The target is immunity protein 50 of a polymorphic toxin system from Burkholderiaceae; the sequence used may be one domain of it. Immunity proteins protect a cell from a partner toxin.

Target sequence: MSERAVPWEPLATVNYPCPRLEFQFSDDDDLRVVMHFSELNTGDKPQKQDLELRFSGVIGLRWVPEFQGSIVQPPVPSRPKCQEGAWARWVLPVVVVENSTWLSQYMDLPGTENRQHFSIVCMEDLLDVIAVADVRVVWIARD

The site is a mostly greasy surface built from two strands (F23 to S26 with D29, and I59 to P65), a helix carrying W102 and Y106, and loop residues D27, G57, V58 and L109. Its charged spots are acidic D27 and D29, and basic R62.

Starting binder, a 66-residue minibinder: MSRKKEFFELAKDLIRFLVKDLGFTLKSLELIFDKDNSIEFELILEHKDDDGDDFTERINMTLKDN

Backbone model:
């Protein structure tokens, strides 16, 4: 079966790109990712919130910095696009990769059934994570 | 004590040295935290040689918990 990028359901209402992401491991080995949606310059509909994702049980992290092709070129055919007018050319900022060969390559032992391959894109970065599927999602208010 | 945080900080220090001091461009970082207490990481870097041609370097490391 081939890999498929599908929308990540907890962000079903997010149909706009992410300008910048920030990530670091916390003292408890979780990966904290902040998606700075509040920096998106829309002119007339400013996003007043950022999104914090907290991944547990991280076994894989892949970071591609300064990836300038992810949002300007037509998206990879398998990656869904934003559905809102001005943003329709941009790929969704968070997807799950079904049938991930990366996940299967590094997970050959019991306990892998609870993990997923997440792919996160902002305007300049790609960040892929293999982690427990139950992700903490917190919206952060900004002025 | 967080092993993932420590190794990520070490990876960032190495990347900073390679990019800022040696003129590399980071193309990707991959970290794998294996169940057998090992951490694998791979850096893919780009640099220009003396003739101005781009070349790719791959650095792989495996660190094991003692």
């Amino acid at each position: 079966m081939s890999e498929r990028a599908v929308p990540w359901e907890p962000l079903a209402t997010v149909n706009y790109p992410c300008p910048r992401l920030e990530f670091q491991f916390s003292d408890d080995d979780d990966l904290r990712v902040v998606m700075h949606f509040s920096e998106l310059n829309t002119g007339d509909k400013p996003q007043k919130q950022d999104l914090e994702l907290r991944f547990s049980g991280v076994i894989g992290l892949r970071w591609v910095p300064e990836f300038q092709g992810s949002i300007v070129q037509p998206p990879v055919p398998s990656r869904p696009k934003c559905q809102e007018g001005a943003w329709a050319r941009w790929v969704l900022p968070v997807v799950v990769v079904e049938n991930s060969t990366w996940l299967s390559q590094y997970m050959d032992l019991p306990g892998t059934e609870n993990r997923q391959h997440f792919s996160i894109v902002c305007m300049e970065d790609l960040l892929d994570v293999i982690a427990v599927a139950d992700v903490r999602v917190v919206w952060i208010a900004r002025d | 004590m967080s092993r993932k945080k420590e190794f990520f900080e070490l990876a960032k220090d190495l990347i900073r040295f390679l990019v800022k001091d040696l003129g590399f461009t980071l193309k990707s970082l991959e970290l794998i935290f294996d169940k057998d207490n090992s951490i694998e990481f791979e850096l893919i870097l780009e640099h220009k040689d003396d003739d101005g041609d781009d070349f790719t370097e791959r650095i792989n490391m495996t660190l094991k918990d003692n």

The binder's first helix lay over the target's F23, F25, D27 and D29. Its first strand, L26 to F33, paired edge to edge with the target strand from I59 to W63, and E30 and I32 faced the target helix. Each mutant below was compared with the baseline, the leading design at that point. No experiments were used: the structures and the effects on binding are all computer predictions.

## Trial 1: R3M and L29F

Replacing R with M at position 3 and L with F at position 29 gave a mutant that came out far behind in the prediction, so the baseline stayed. Binder R3, at the start of the helix, had only brushed target D29, and M3 held nothing. On the strand, F29 kept the backbone pairing with target W63 and also reached L61, but binder K4 lost its backbone H-bond to D29. The bulkier ring may have fitted poorly, though the pair was not separated.

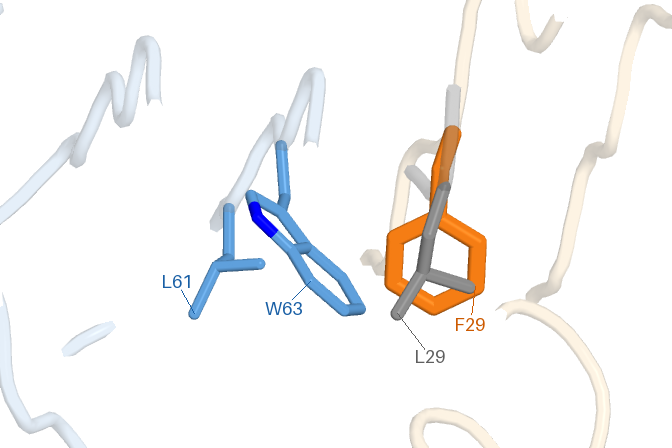
Close-up of L29F, with the old side chain in gray, the new one in orange and target residues L61 and W63 in blue. These views use one predicted model apiece and draw its polar contacts as dashes; the text goes by what most predictions agree on, which may be fewer bonds.

## Trial 2: E30D and F33N

With E to D at position 30 and F to N at position 33, both on the first strand, predicted affinity decreased sharply and the baseline was unchanged. Binder E30 had bonded to and covered target W102, while F33 had filled a greasy patch of F25, V58 and I59. The mutant's modelled placement was too uncertain to read new contacts. Polar N is probably a poor match for that patch, but D30 may share the blame.

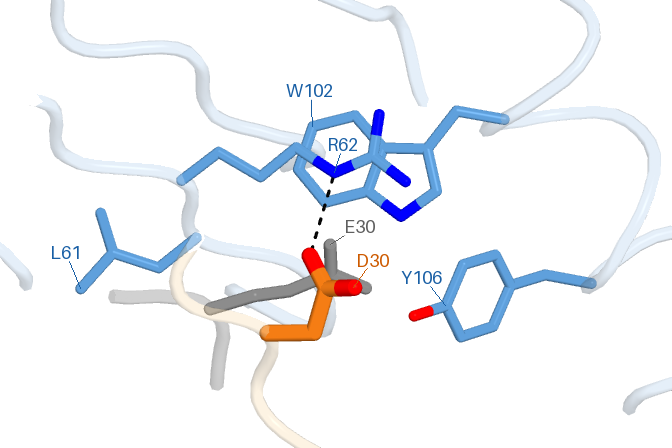
Close-up of E30D beside target residues L61, R62, W102 and Y106.

## Trial 3: S2I and L31R

S to I at position 2 and L to R at position 31 were together predicted to be strongly damaging, and neither was kept. In the baseline, the S2 side chain H-bonded to the backbone of target S26 and to D29, and L31 sat against target L61 while its backbone paired with the same residue. No dependable arrangement emerged for the mutant. A charged R facing greasy L61 is a likely problem, as is the loss of polar S2.

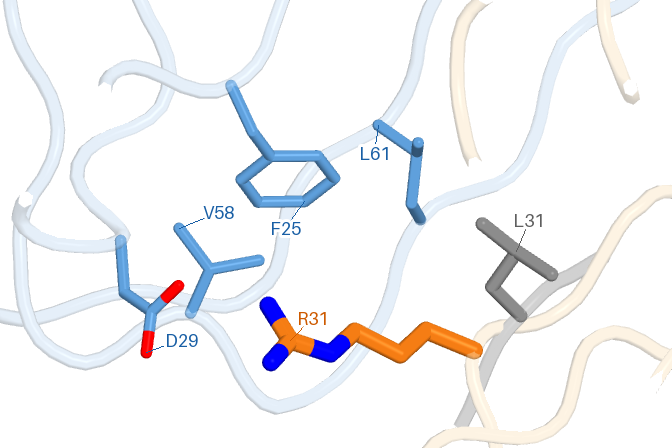
Close-up of L31R with target residues F25, D29, V58 and L61.

## Trial 4: K5E and I15A

The mutant with K to E at position 5 and I to A at position 15 was expected to have far lower affinity, leaving the baseline in place. Binder K5, on the helix, had formed a salt bridge with target D27. E5 still touched F25 but put a negative charge near that acid, and repulsion probably hurt. I15 had no lasting target contact before or after, so any effect it had was indirect.

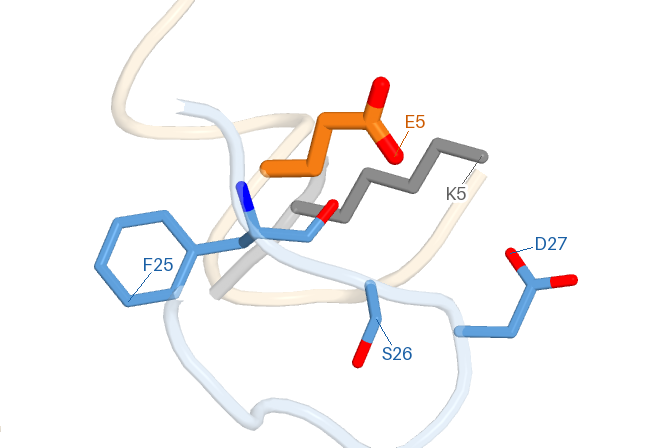
Close-up of K5E with target residues F25, S26 and D27.

## Trial 5: S2G and L31I

Here S became G at position 2 and L became I at position 31, and the mutant came out ahead in the prediction. Both replacements were carried into a new baseline. G2 gave up the serine's side-chain bonds but paired backbone to backbone with target D27, and binder K5 gained contact with S26 and a backbone H-bond to D29. I31 kept L31's contacts with L61. Glycine's lack of a side chain may have allowed the closer approach, but the two effects were not separated.

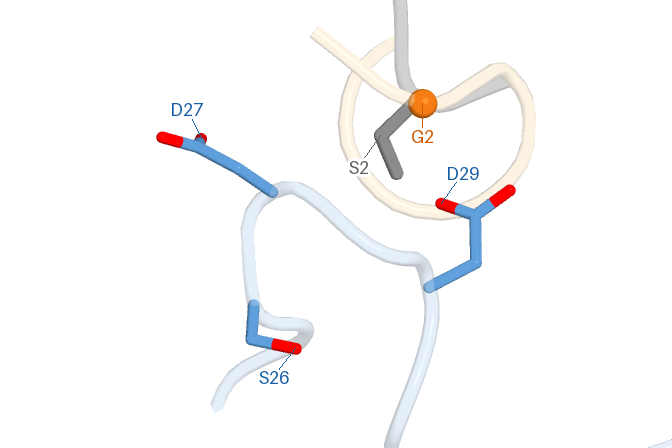
Close-up of S2G with target residues S26, D27 and D29.

## Trial 6: K5Y and K27L

Y for K at position 5 and L for K at position 27 were predicted to diminish binding severely, and the baseline held. The whole pose shifted. Y5 kept F25 but lost S26, the D27 salt bridge and the backbone H-bond to D29; binder G2 and R3 also lost their backbone bonds. On the strand, K27 had only grazed W63, V64 and P65, and L27 held nothing steady. The loosened helix start probably mattered, whichever replacement caused it.

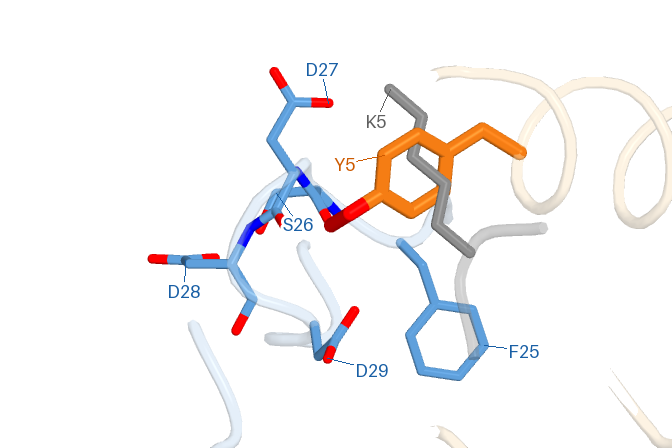
Close-up of K5Y with target residues F25, S26, D27, D28 and D29.

## Trial 7: K35P and D54I

K to P at position 35, in the loop after the first strand, and D to I at position 54, on the third strand, were together predicted to boost binding. The mutant became the new baseline. K35 had no lasting contact in the previous baseline, whereas P35 rested on target L109, a sensible match of two nonpolar residues. Position 54 stayed clear of the target, so its share is unknown.

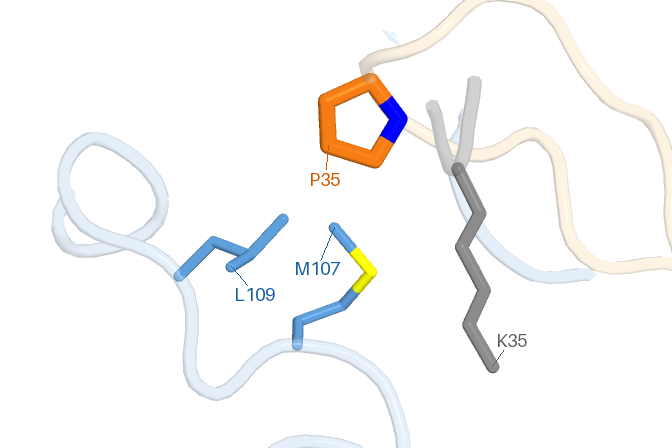
Close-up of K35P with target residues M107 and L109, the old binder laid onto the new pose.

## Trial 8: L14R and K27H

With L to R at position 14 and K to H at position 27, the mutant came out behind in the prediction and was dropped. Neither residue explains this through the interface: position 14, on the helix, had no firm target contact either way, and H27 grazed W63, V64 and P65 just as K27 had. Swapping a greasy residue for a charged one may have disturbed the binder itself.

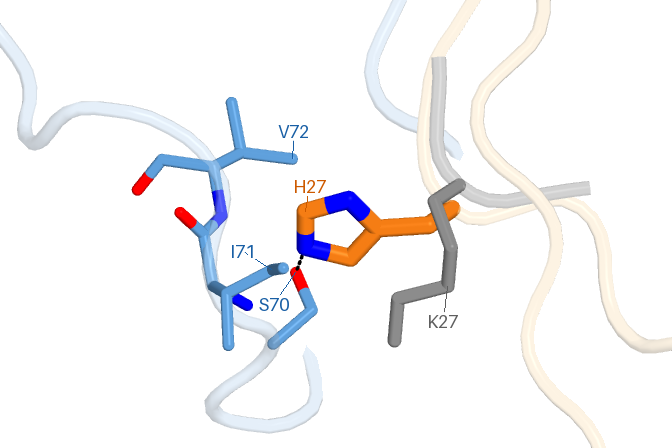
Close-up of K27H with target residues S70, I71 and V72.

## Trial 9: K27H and S28F

Combining K to H at position 27 with S to F at position 28 was predicted to be tolerated, with no real change in affinity, so the baseline remained. H27 still made only light contact, now reaching I71 too. S28 had skimmed W63, V64 and P65; F28 lay against target R62 instead. The larger ring offered more surface, but apparently no net gain.

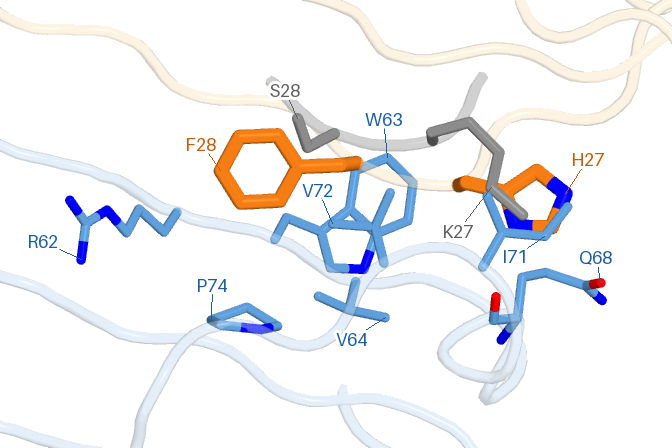
Close-up of K27H and S28F with target residues R62, W63, V64, Q68, I71, V72 and P74.

## Trial 10: K12M and K27H

M for K at position 12 and H for K at position 27 left predicted affinity about level, and the baseline was kept. M12, on the helix, gained contact with target W63, a plausible greasy match that brought no visible benefit. H27 again made only passing contacts, this time including Q73. Its second neutral showing suggests that H27 was not the main fault in trial 8.

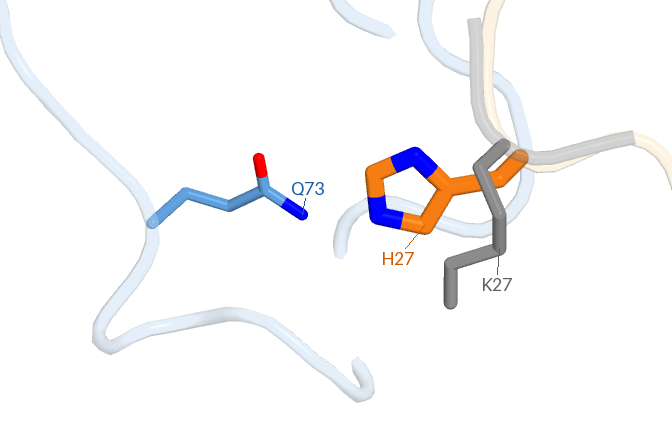
Close-up of K27H with target residue Q73.

## Trial 11: K5Q and F55V

The mutant with K to Q at position 5 and F to V at position 55 was expected to bind about as well as the baseline, which stayed. Q5 lost the salt bridge with target D27 but replaced it with an H-bond, kept its other contacts and added a side-chain bond to the backbone of F25. A neutral polar residue thus seems able to stand in for K5. Position 55, on the third strand, had no steady target contact.

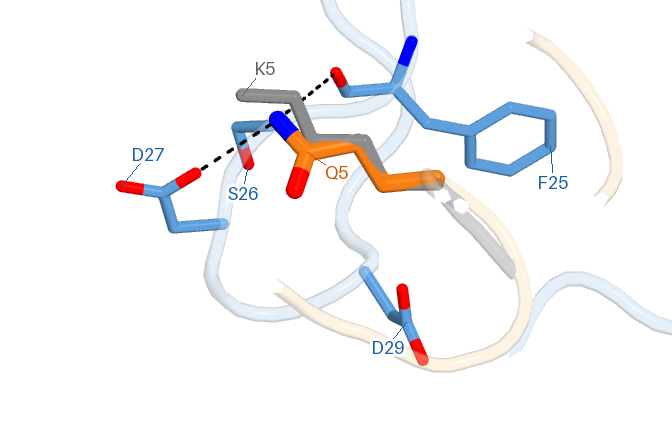
Close-up of K5Q with target residues F25, S26, D27 and D29.

## Trial 12: F8I and L29Y

F to I at position 8 and L to Y at position 29 were predicted to be badly damaging together, and the baseline stood. I8, on the helix, kept F23 and F25 and added L61; Y29 kept its pairing and contact with W63. The visible losses were elsewhere: the backbone bonds of binder G2, R3 and K4 to D27 and D29. A change of size at either position could have moved the helix.

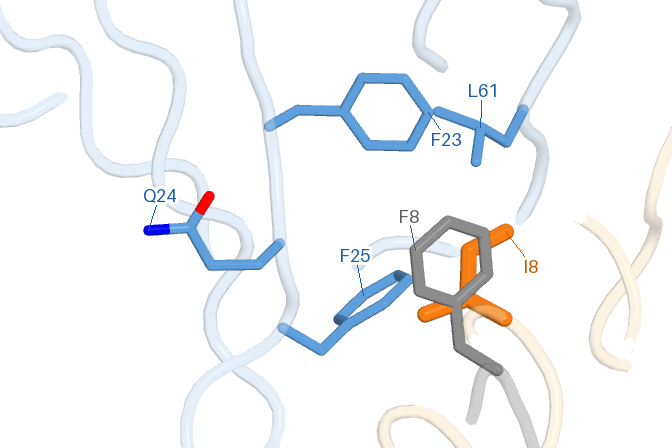
Close-up of F8I with target residues F23, Q24, F25 and L61.

## Trial 13: L26W and E30W

Putting W in place of L at position 26 and of E at position 30 was predicted to reduce affinity, and the mutant was set aside. W26 kept L26's contacts with W63 and P65. In the baseline, E30 held a salt bridge with target R62 and an H-bond to W102; W30 only lay on R62. Losing the negative charge there is a reasonable partial explanation.

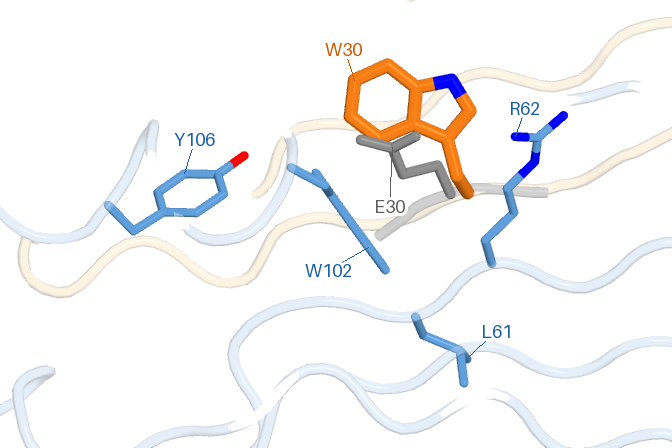
Close-up of E30W with target residues L61, R62, W102 and Y106.

## Trial 14: R3F and L29M

F for R at position 3 and M for L at position 29 came out level with the baseline, which was retained. F3 kept the backbone H-bond to D29, which does not depend on the side chain. M29 kept W63 and also touched L61, while binder I31 lost its contact there. Unbranched, greasy M may simply be close enough to L.

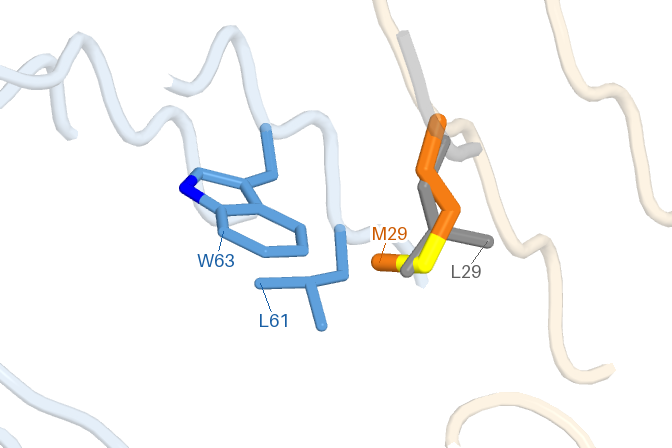
Close-up of L29M with target residues L61 and W63.

## Trial 15: F8V and S28W

V for F at position 8 and W for S at position 28 gave lower predicted affinity, so the baseline stayed. V8 kept target F25 but lost F23, as expected of a smaller side chain. W28 covered R62, V64 and V72, yet this extra contact did not rescue the mutant.

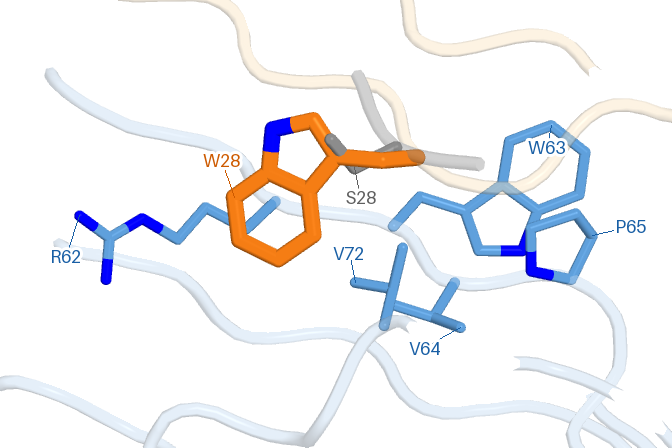
Close-up of S28W with target residues R62, W63, V64, P65 and V72.

## Trial 16: R3Y and K5L

With R to Y at position 3 and K to L at position 5, predicted affinity barely moved, and the baseline was kept. Y3 retained the backbone H-bond to D29. L5 lost the salt bridge but still covered F25, S26 and D27 and kept its own backbone bond to D29. Greasy contact with F25 may have offset the lost charge.

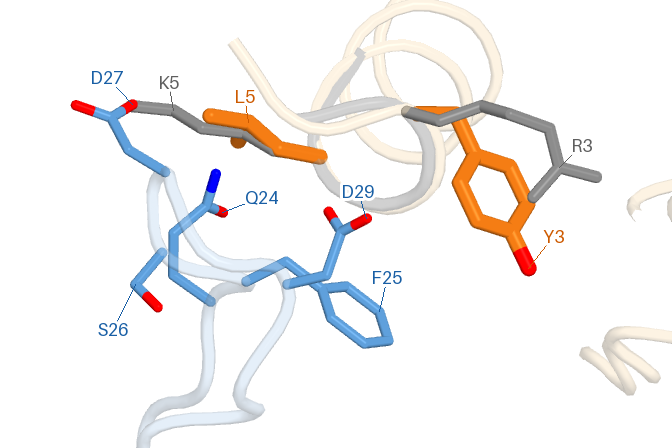
Close-up of K5L and R3Y with target residues Q24, F25, S26, D27 and D29.

## Trial 17: K4A and I31Y

A for K at position 4 and Y for I at position 31 were predicted to diminish binding greatly, and the baseline survived. K4, on the helix, had touched F25 and D29 and used its side chain to H-bond to the backbone of V58, which A cannot do. I31 had sat snugly on L61. The mutant's pose was unreliable, so the loss cannot be divided between them.

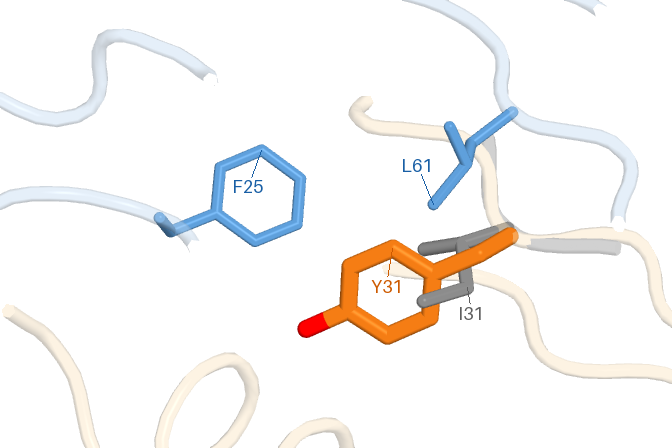
Close-up of I31Y with target residues F25 and L61.

## Trial 18: K5G and F8L

G for K at position 5 and L for F at position 8 came out behind in the prediction, and neither was adopted. G5 merely grazed F25 and D29, having no side chain to cover them. L8 kept F23 and F25 and gained L61, but binder G2, R3 and K4 lost their backbone bonds to D27 and D29.

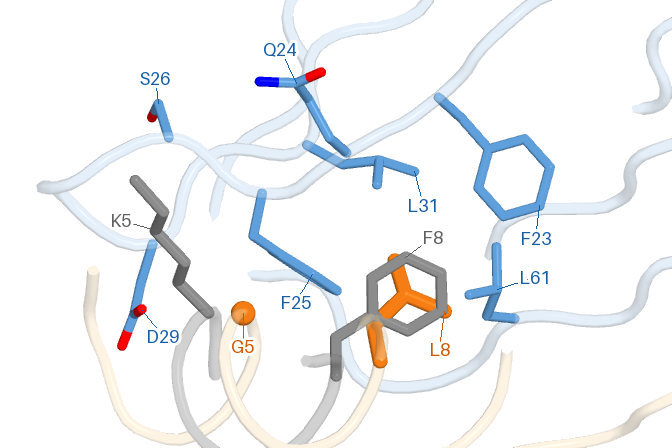
Close-up of F8L and K5G with target residues F23, Q24, F25, S26, D29, L31 and L61.

## Final design and what the target wants

The baseline set in trial 7 was the overall best. It carries S2G, L31I, K35P and D54I, and is predicted to bind better than the starting design.

Final binder sequence: MGRKKEFFELAKDLIRFLVKDLGFTLKSLEIIFDPDNSIEFELILEHKDDDGDIFTERINMTLKDN

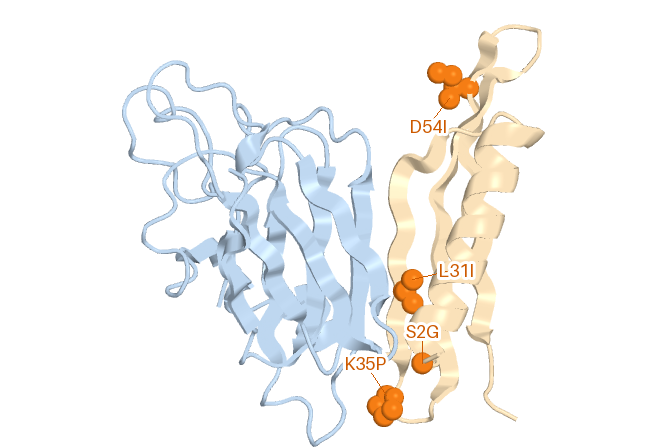
The whole final complex, with the target in pale blue, the binder in pale orange and the side chains that differ from the start as orange spheres.

The predictions favored a binder strand that pairs with target residues I59 to W63 and shows them modest, greasy side chains. At position 31, L and I served, while R and Y appeared only in mutants that fell far behind. At 29, L or M was acceptable, and both aromatic replacements came with large losses. F33 suits the patch of F25, V58 and I59, and E30 suits R62 and W102, though neither was tested alone.

On the helix, F8 was favored over I, V and L, always with a second edit present. K4 appears useful for reaching both D29 and V58. Position 5 accepted K, Q or L, so its salt bridge does not look essential; E is best avoided near D27, and Y and G also fared poorly in their pairs. Position 3 tolerated F and Y, in keeping with its backbone-only bond.

At the edges, G2 and P35 came with predicted gains, but their partners might have contributed. Extra aromatic bulk at position 28 brought no gain. The main things to avoid are a negative charge facing D27, charge or bulk against L61, and changes that loosen the helix start from D27 and D29.